The binder covers a surface made mostly of β-strands, together with neighbouring loops, on an amino acid-binding ACT domain protein. This surface combines aromatic and aliphatic side chains with hydroxyl groups and charges of both signs. Every structure described here, and every gain, loss or lack of change in binding, is computed rather than measured.

Target sequence: MKIKQISIFLENTAGRIADVTKALKEAGVNLRALMIADTADFGILRIIADDSEHALEVLKKAKFTTRTTDVLAVSVKDSVGSLHEVMQLFQSHGINIEYLYASMEKTGNTAVIIFKVEDADKGLAVIKNAGLSGSHSL

Starting binder, 87 residues: GIKEFLEEALKILDAAAANDEGIQKNFMEALRALMKEAKKYPDELEELYGFLEHLLKRAENANVKQIKKMIKSMKKQIRIVLKQLNQ

The predicted pose of the binder on its target:
């Protein structure tokens, strides 16, 4: 499934992450996945929200700098080799993976992994044809 | 292309850092120029554009020490993007 990731640009990231989560909590926005890519002084907080448009509105009102990016939500069975098979699927189709992270949500023996790939539309077609873009994922 | 732009961006940022006098103005001018060029690559450089935009906003009220930290951070981000492009 192709979904929207919100990228939030922060300085002095430790205290600023709490500011972000406070703003989202007060607005009733639930986070489905997150990761941080940071240096000591600056970072990028990447999130998947249950309501991306509401989250963006809240974050803009709170004066955070944000951008959105298309990412892929891929259902991966919690079994040996399942993630490797997804990696091979992308590799065999020439799809470059820029980064990935896990969602906070699990359903039974499956987890949802978020992939940022170079060509999101091509990547989406690949995971759909392999049956990995579930309707109950993010 | 993108690789050539990013390599030149590193040089532009080094030049902006070369003299503490006027560093804020020079850095802000560099950020605006880099944003204009980065906008040509909306799929590839979306997050880089956001980081440039964020630092431009922060630089307006920043002192010399803070500007130097921003330049270092911006260069690190550019190197990350360069590494991703070489995969």
């Amino acid at each position: 499934m192709k979904i929207k990731q919100i990228s939030i640009f922060l300085e002095n990231t430790a205290g600023r992450i709490a500011d972000v989560t406070k703003a989202l909590k007060e607005a009733g926005v639930n986070l489905r996945a997150l990761m941080i890519a940071d240096t000591a002084d600056f970072g990028i907080l990447r999130i998947i929200a249950d309501d991306s448009e509401h989250a963006l509105e809240v974050l803009k009102k709170a004066k955070f700098t944000t951008r959105t990016t298309d990412v892929l939500a891929v259902s991966v069975k919690d079994s040996v080799g399942s993630l490797h098979e997804v990696m091979q699927l992308f590799q065999s189709h020439g799809i470059n993976i820029e980064y990935l992270y896990a969602s906070m949500e699990k359903t039974g023996n499956t987890a949802v992994i978020i992939f940022k790939v170079e060509d999101a539309d091509k990547g989406l077609a690949v995971i759909k044809n392999a049956g990995l873009s579930g309707s109950h994922s993010l | 292309g993108i690789k050539e732009f990013l390599e030149e961006a590193l040089k532009i940022l080094d030049a902006a850092a070369a003299n503490d006098e006027g560093i804020q103005k020079n850095f802000m001018e560099a950020l605006r120029a880099l944003m204009k060029e980065a906008k040509k690559y909306p799929d590839e450089l979306e997050e880089l554009y956001g980081f440039l935009e964020h630092l431009l906003k922060r630089a307006e009220n920043a002192n010399v020490k803070q500007i130097k930290k921003m330049i270092k951070s911006m260069k690190k981000q550019i190197r990350i993007v360069l590494k991703q492009l070489n995969q």

The binder meets the target through helices 3 and 4. On helix 3, Phe51 and His54 lie against target Phe9, while Glu46, Glu47, Glu53 and Arg58 form salt bridges with the target. Helix 4 reaches target Thr39 and Phe42. Each round makes one or two replacements in the template, meaning the best binder so far, and is judged against it.

Round 1 introduces E53N/K69Y, which is expected to reduce affinity greatly. In the template, binder Glu53 rests on target Thr65 and pairs with target Arg67, whereas binder Lys69 only grazes target Asp41. The variant has no reliably modelled position on the target. Removing two charges that complement the surface may be responsible, but their effects cannot be separated.

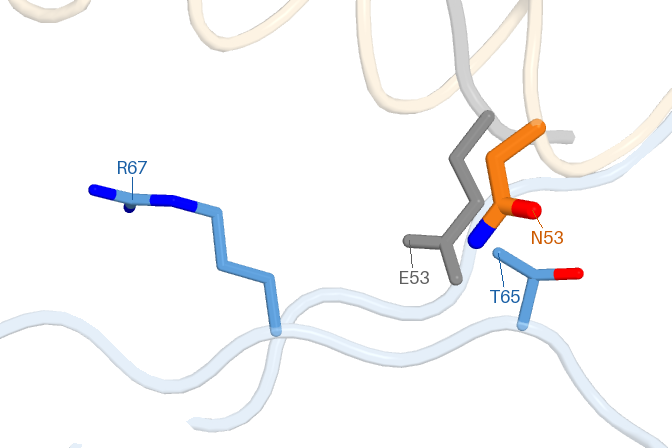
E53N is shown near target Thr65 and Arg67, with the old side chain gray, the new one orange and target residues blue. Throughout, dashed lines are the polar contacts of just the one model drawn; the text follows the consensus of the predictions, so the two can differ.

In round 2, E46N outperforms the starting binder in silico. Binder Glu46 lies along target Arg67 and forms a salt bridge with it. Asn46 instead hydrogen bonds to target Arg67, Thr69 and the backbone of Thr68. An amide can both donate and accept hydrogen bonds, which may suit this polar strand better than a carboxylate. E46N is carried forward.

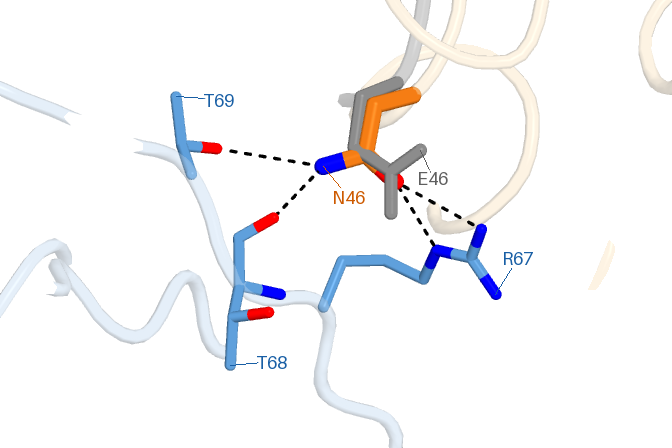
E46N is shown beside target Arg67, Thr68 and Thr69.

With E47S in round 3, computed binding goes down sharply. Binder Glu47 hydrogen bonds to target Ser7, lies against target Phe9 and Ile44, and forms a salt bridge with target Arg46. Serine is uncharged and probably too short to span these partners, and the variant yields no dependable model of the complex.

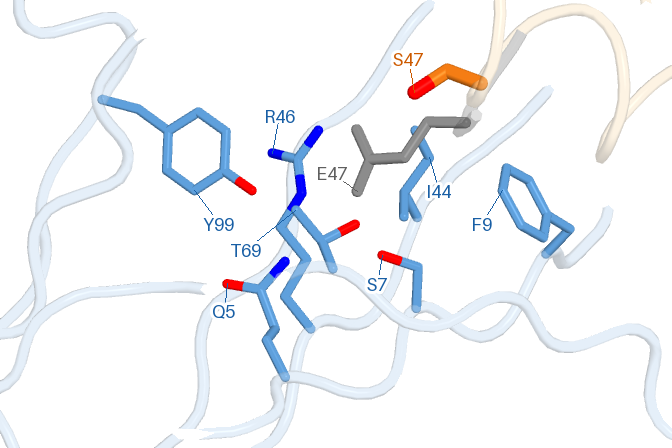
E47S is shown among target residues including Ser7, Phe9, Ile44 and Arg46.

Round 4 tests F51N/R58H, which is predicted to diminish binding severely. The template sets Phe51 against target Phe9 and Phe42, and pairs Arg58 with target Glu11. The variant cannot be placed with confidence. A small polar amide seems a poor partner for two aromatic rings, although the change at position 58 may also contribute.

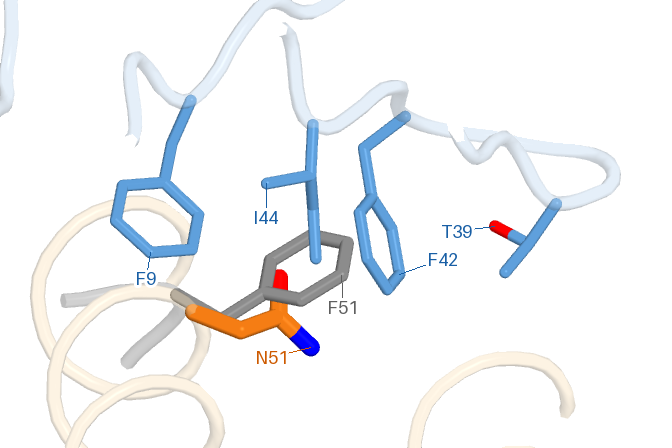
F51N is shown with target Phe9, Thr39, Phe42 and Ile44.

S73A/Q84R, in round 5, is expected to enhance affinity. Binder Ala73 keeps the serine's contact with target Phe42 while offering the ring a nonpolar methyl group. Binder Arg84 keeps the glutamine's contact with target Glu98 and adds a salt bridge. Elsewhere, binder His54 gains contact with target Leu10. Either replacement could account for the improvement, and both enter the template.

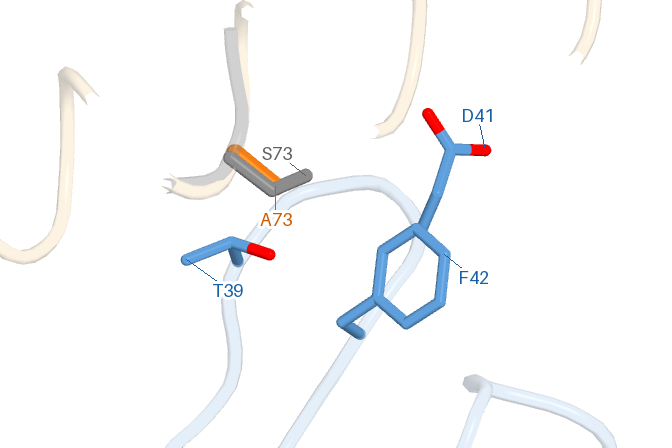
S73A is shown next to target Thr39, Asp41 and Phe42.

In round 6, H54S/Q77Y underperforms the template in silico by a wide margin. Binder His54 touches target Phe9, Leu10 and Thr65, and hydrogen bonds to target Glu11 and the Phe9 backbone. Ser54 retains only the Thr65 contact. Binder Tyr77 settles against target Ile44, which the glutamine only brushes, but this apparently fails to offset the missing histidine ring.

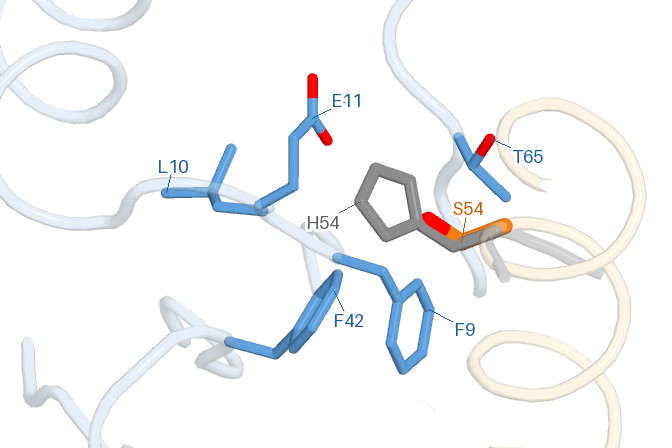
H54S is shown with target Phe9, Leu10, Glu11, Phe42 and Thr65.

Round 7 brings R58K/A73S, and computed binding stays about level. Binder Lys58 preserves the salt bridge with target Glu11, as befits another long, positive side chain. Binder Ser73 sits more loosely against target Phe42 than alanine does, while binder His54 gains a hydrogen bond to target Thr65. These differences may be small or may cancel, and the template is retained.

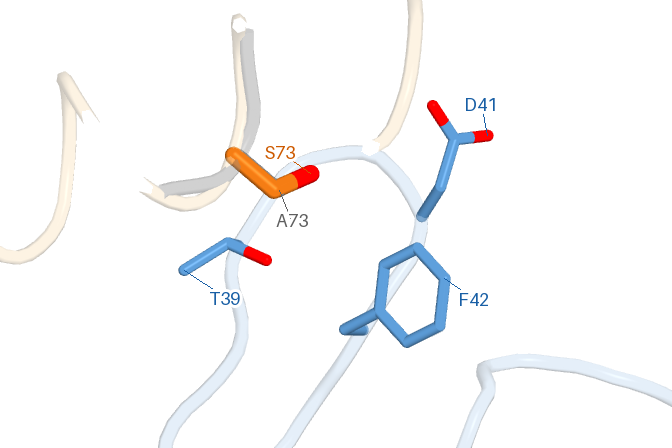
A73S is shown beside target Thr39, Asp41 and Phe42.

H54F/R84Y, in round 8, leaves predicted affinity essentially unchanged. Binder Phe54 lacks the histidine's hydrogen bonds but spreads over target Phe9, Leu10, Glu11, Phe42 and Thr65. Binder Tyr84 gives up the salt bridge, instead lying along target Asn96, Ile97 and Glu98 and hydrogen bonding to the backbone of target Asn96 and Glu118. The new contacts may balance the losses, which include hydrogen bonds from binder Asn46 and Lys57. Neither replacement is kept.

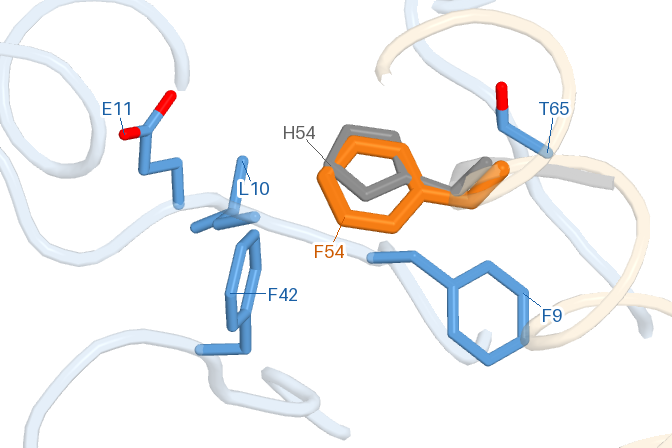
H54F is shown among target Phe9, Leu10, Glu11, Phe42 and Thr65.

Round 9 makes the single replacement R84L, which is predicted to diminish binding. Binder Leu84 still touches target Glu98 but cannot form the arginine's salt bridge. Since nothing else is replaced, the result suggests that this acidic site favors a charged or hydrogen-bonding partner over nonpolar contact alone.

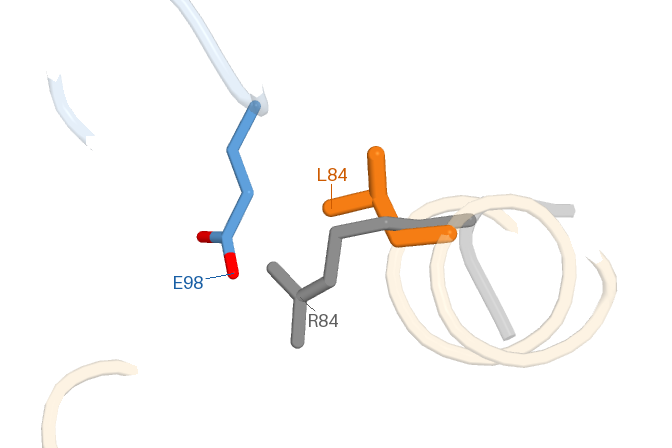
R84L is shown next to target Glu98.

In round 10, L55P/R58V sends computed binding far down. Binder Pro55 still meets target Phe42, as the leucine does, but binder Val58 scarcely reaches target Glu11 and the salt bridge there disappears. Binder Lys76 exchanges contact with target Thr39 for a salt bridge to target Asp38. Proline lacks a backbone amide hydrogen and may destabilize helix 3, compounding the loss at position 58.

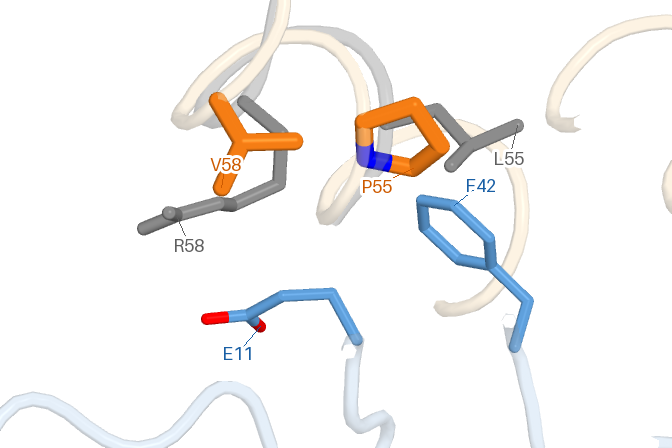
L55P/R58V is shown with target Glu11 and Phe42.

E47M, the replacement in round 11, is expected to reduce affinity substantially. Binder Met47 is long enough to touch target Ser7 and Phe9, yet it makes neither the hydrogen bond to Ser7 nor the salt bridge to target Arg46. Binder Asn46 and His54 also lose hydrogen bonds. Similar length evidently does not substitute for the carboxylate.

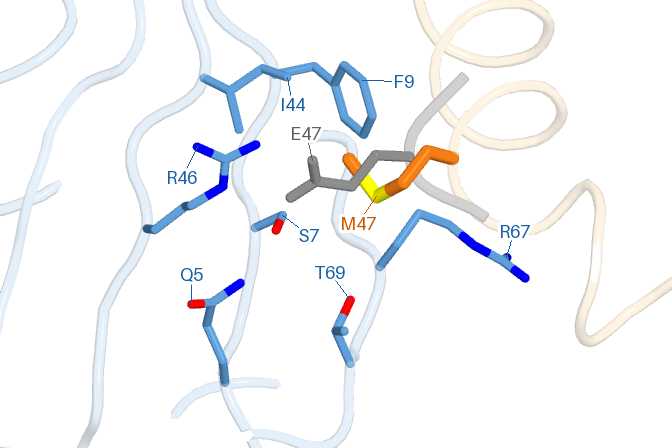
E47M is shown near target residues including Ser7, Phe9, Ile44 and Arg46.

Round 12 combines R58S/A73K, and the variant greatly underperforms in silico. Binder Ser58 holds target Glu11 by a hydrogen bond in place of a salt bridge. Binder Lys73 loses the alanine's contact with target Phe42 and only skims target Ala40 and Asp41, and binder Met70 also leaves Phe42. A long, charged side chain may fit poorly beside this ring, though either replacement could contribute.

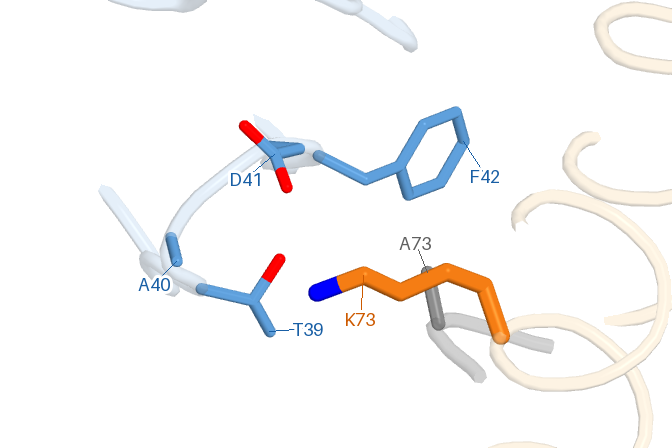
A73K is shown with target Thr39, Ala40, Asp41 and Phe42.

With F51I in round 13, computed binding goes down. Binder Ile51 keeps contact with target Phe9 and Phe42 but no longer reaches target Ile44. Binder Leu55 and Met70 also come away from Phe42, and binder His54 loses its hydrogen bond to target Glu11. The smaller, branched side chain probably fills this hydrophobic patch less well than a flat ring.

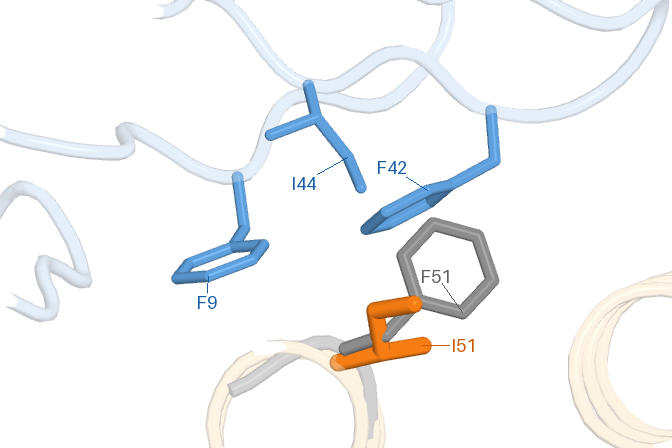
F51I is shown against target Phe9, Phe42 and Ile44.

Round 14 introduces R58Y/M70A, which is predicted to boost binding. Binder Tyr58 trades the arginine's salt bridge for close contact with both target Glu11 and Phe42. Binder Ala70 touches Phe42 as the methionine does, and binder His54 gains a hydrogen bond to the Glu11 backbone. The smaller alanine may leave room for the tyrosine ring, but neither is tested alone. Both join the template.

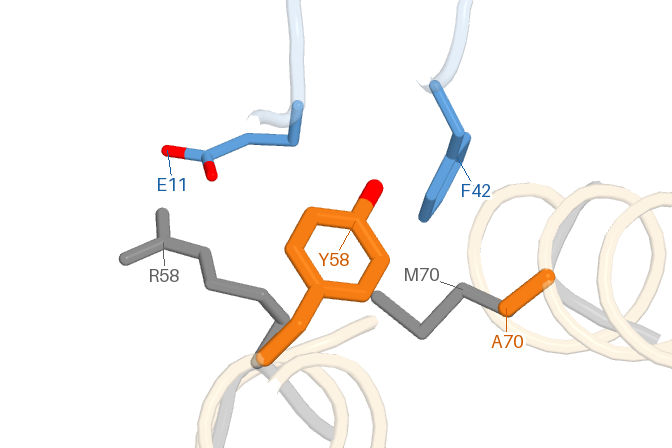
R58Y/M70A is shown beside target Glu11 and Phe42.

In round 15, I80N performs on a par with the template in silico. Whether isoleucine or asparagine, binder residue 80 makes only glancing contact with target Asp38, which probably explains why its polarity matters little. The template keeps Ile80.

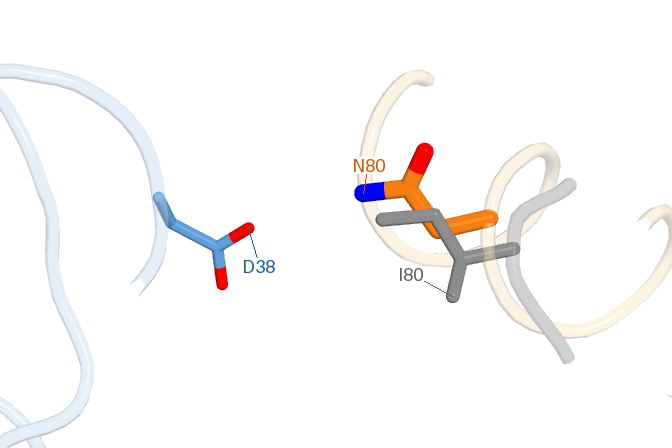
I80N is shown near target Asp38.

E47L/R84K, in round 16, is expected to reduce affinity markedly. Binder Lys84 maintains the salt bridge with target Glu98, although with less close packing. Binder Leu47 loses the polar bonds to target Ser7 and Arg46 and hardly touches the strands, and binder Phe51 parts from target Ile44. Given the single replacements at position 47, the missing glutamate is the likelier cause.

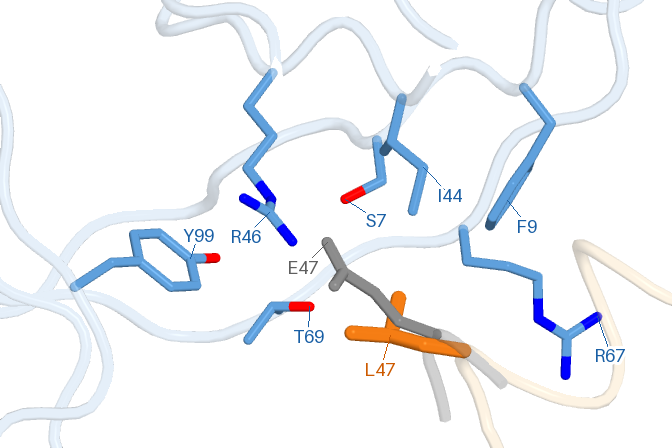
E47L is shown among target residues including Ser7, Phe9, Arg46 and Arg67.

Round 17 tests E47D/A70I, and computed binding goes down steeply. Binder Asp47 preserves the salt bridge with target Arg46 but loses target Ser7 and Phe9. Binder Ile70 still touches target Phe42, yet the binder shifts, separating its Ala73 from Phe42 and its Arg84 from target Glu98. The shorter acid, the added bulk at position 70, or both may force this movement.

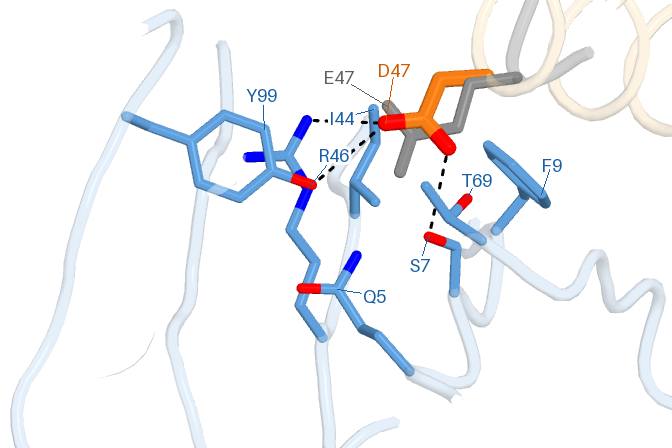
E47D is shown with target residues including Ser7, Phe9, Ile44 and Arg46.

E53H, in round 18, has no appreciable effect on predicted binding. In this template, binder Glu53 rests on target Thr65 without its initial salt bridge to target Arg67, and His53 makes the same contact. A negative charge here seems dispensable in this setting. The replacement is not adopted.

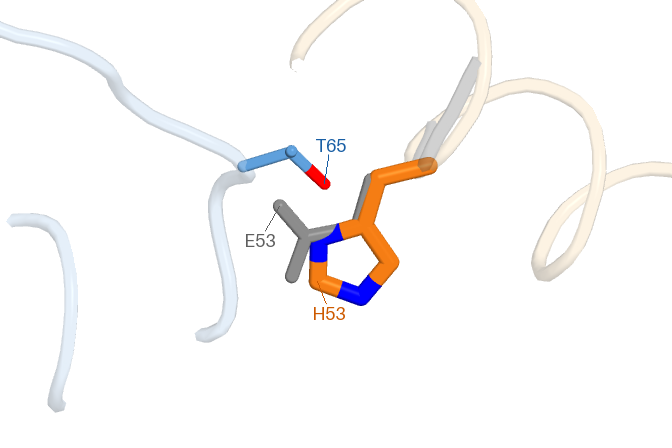
E53H is shown next to target Thr65.

In round 19, E47L/G50Y is predicted to diminish binding drastically, and no trustworthy bound arrangement emerges. Leucine again removes the carboxylate that engages target Ser7 and Arg46. Binder Gly50 lies just within reach of target Phe9, Thr65 and Arg67, so a tyrosine there may also crowd the interface, though its separate effect is unknown.

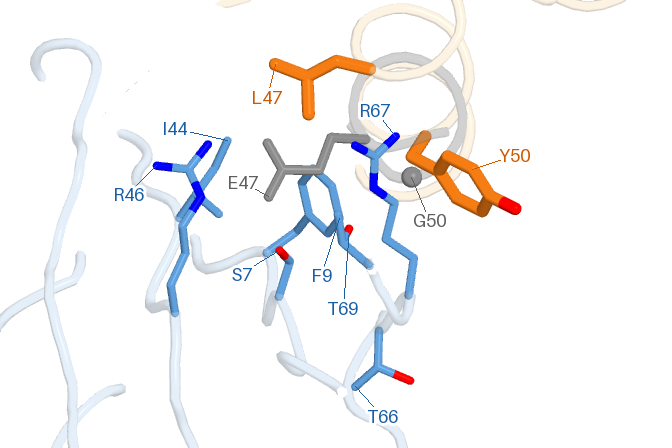
E47L/G50Y is shown near target residues including Ser7, Phe9, Arg46 and Arg67.

The best design overall is the template from round 14, which carries E46N/R58Y/M70A/S73A/Q84R. It far outperforms the starting binder in silico, and its interface is modelled with confidence.

Final binder sequence: GIKEFLEEALKILDAAAANDEGIQKNFMEALRALMKEAKKYPDELNELYGFLEHLLKYAENANVKQIKKAIKAMKKQIRIVLKRLNQ

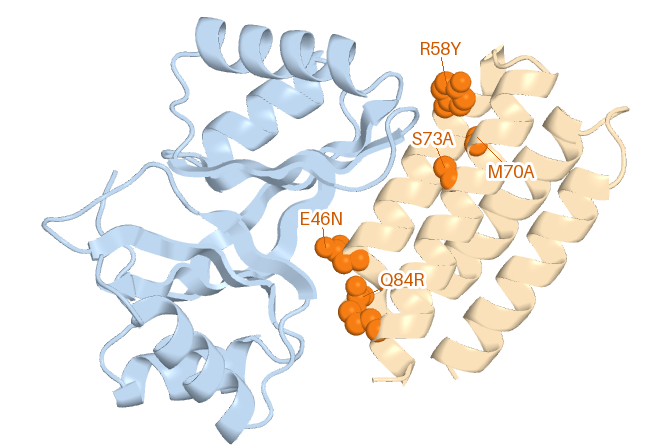
The whole final complex is shown with the target pale blue, the binder pale orange and the side chains that differ from the start as orange spheres.

Against this target, the predictions favor a binder that covers the hydrophobic patch of Phe9, Phe42 and Ile44 while satisfying the polar groups around it. The clearest preference is for glutamate at binder position 47, whose length and charge together appear to serve target Ser7 and Arg46. Phenylalanine is preferred over isoleucine at binder position 51. Position 54 appears to need a ring, either histidine with its hydrogen bonds or possibly phenylalanine with its broader packing. Around target Phe42, the favored arrangement is binder Leu55 and Tyr58 with small residues at positions 70 and 73. Asparagine at binder position 46 suits the target strand from Arg67 to Thr69, and arginine at position 84 complements target Glu98.

Binder position 53 tolerates histidine and position 80 tolerates asparagine, with little predicted effect. The models argue against shortening or neutralizing Glu47 and against a purely nonpolar residue at position 84. On the less certain evidence of paired replacements, they also disfavor small polar residues at positions 51 and 54, proline within helix 3, and added bulk at positions 50, 70 and 73.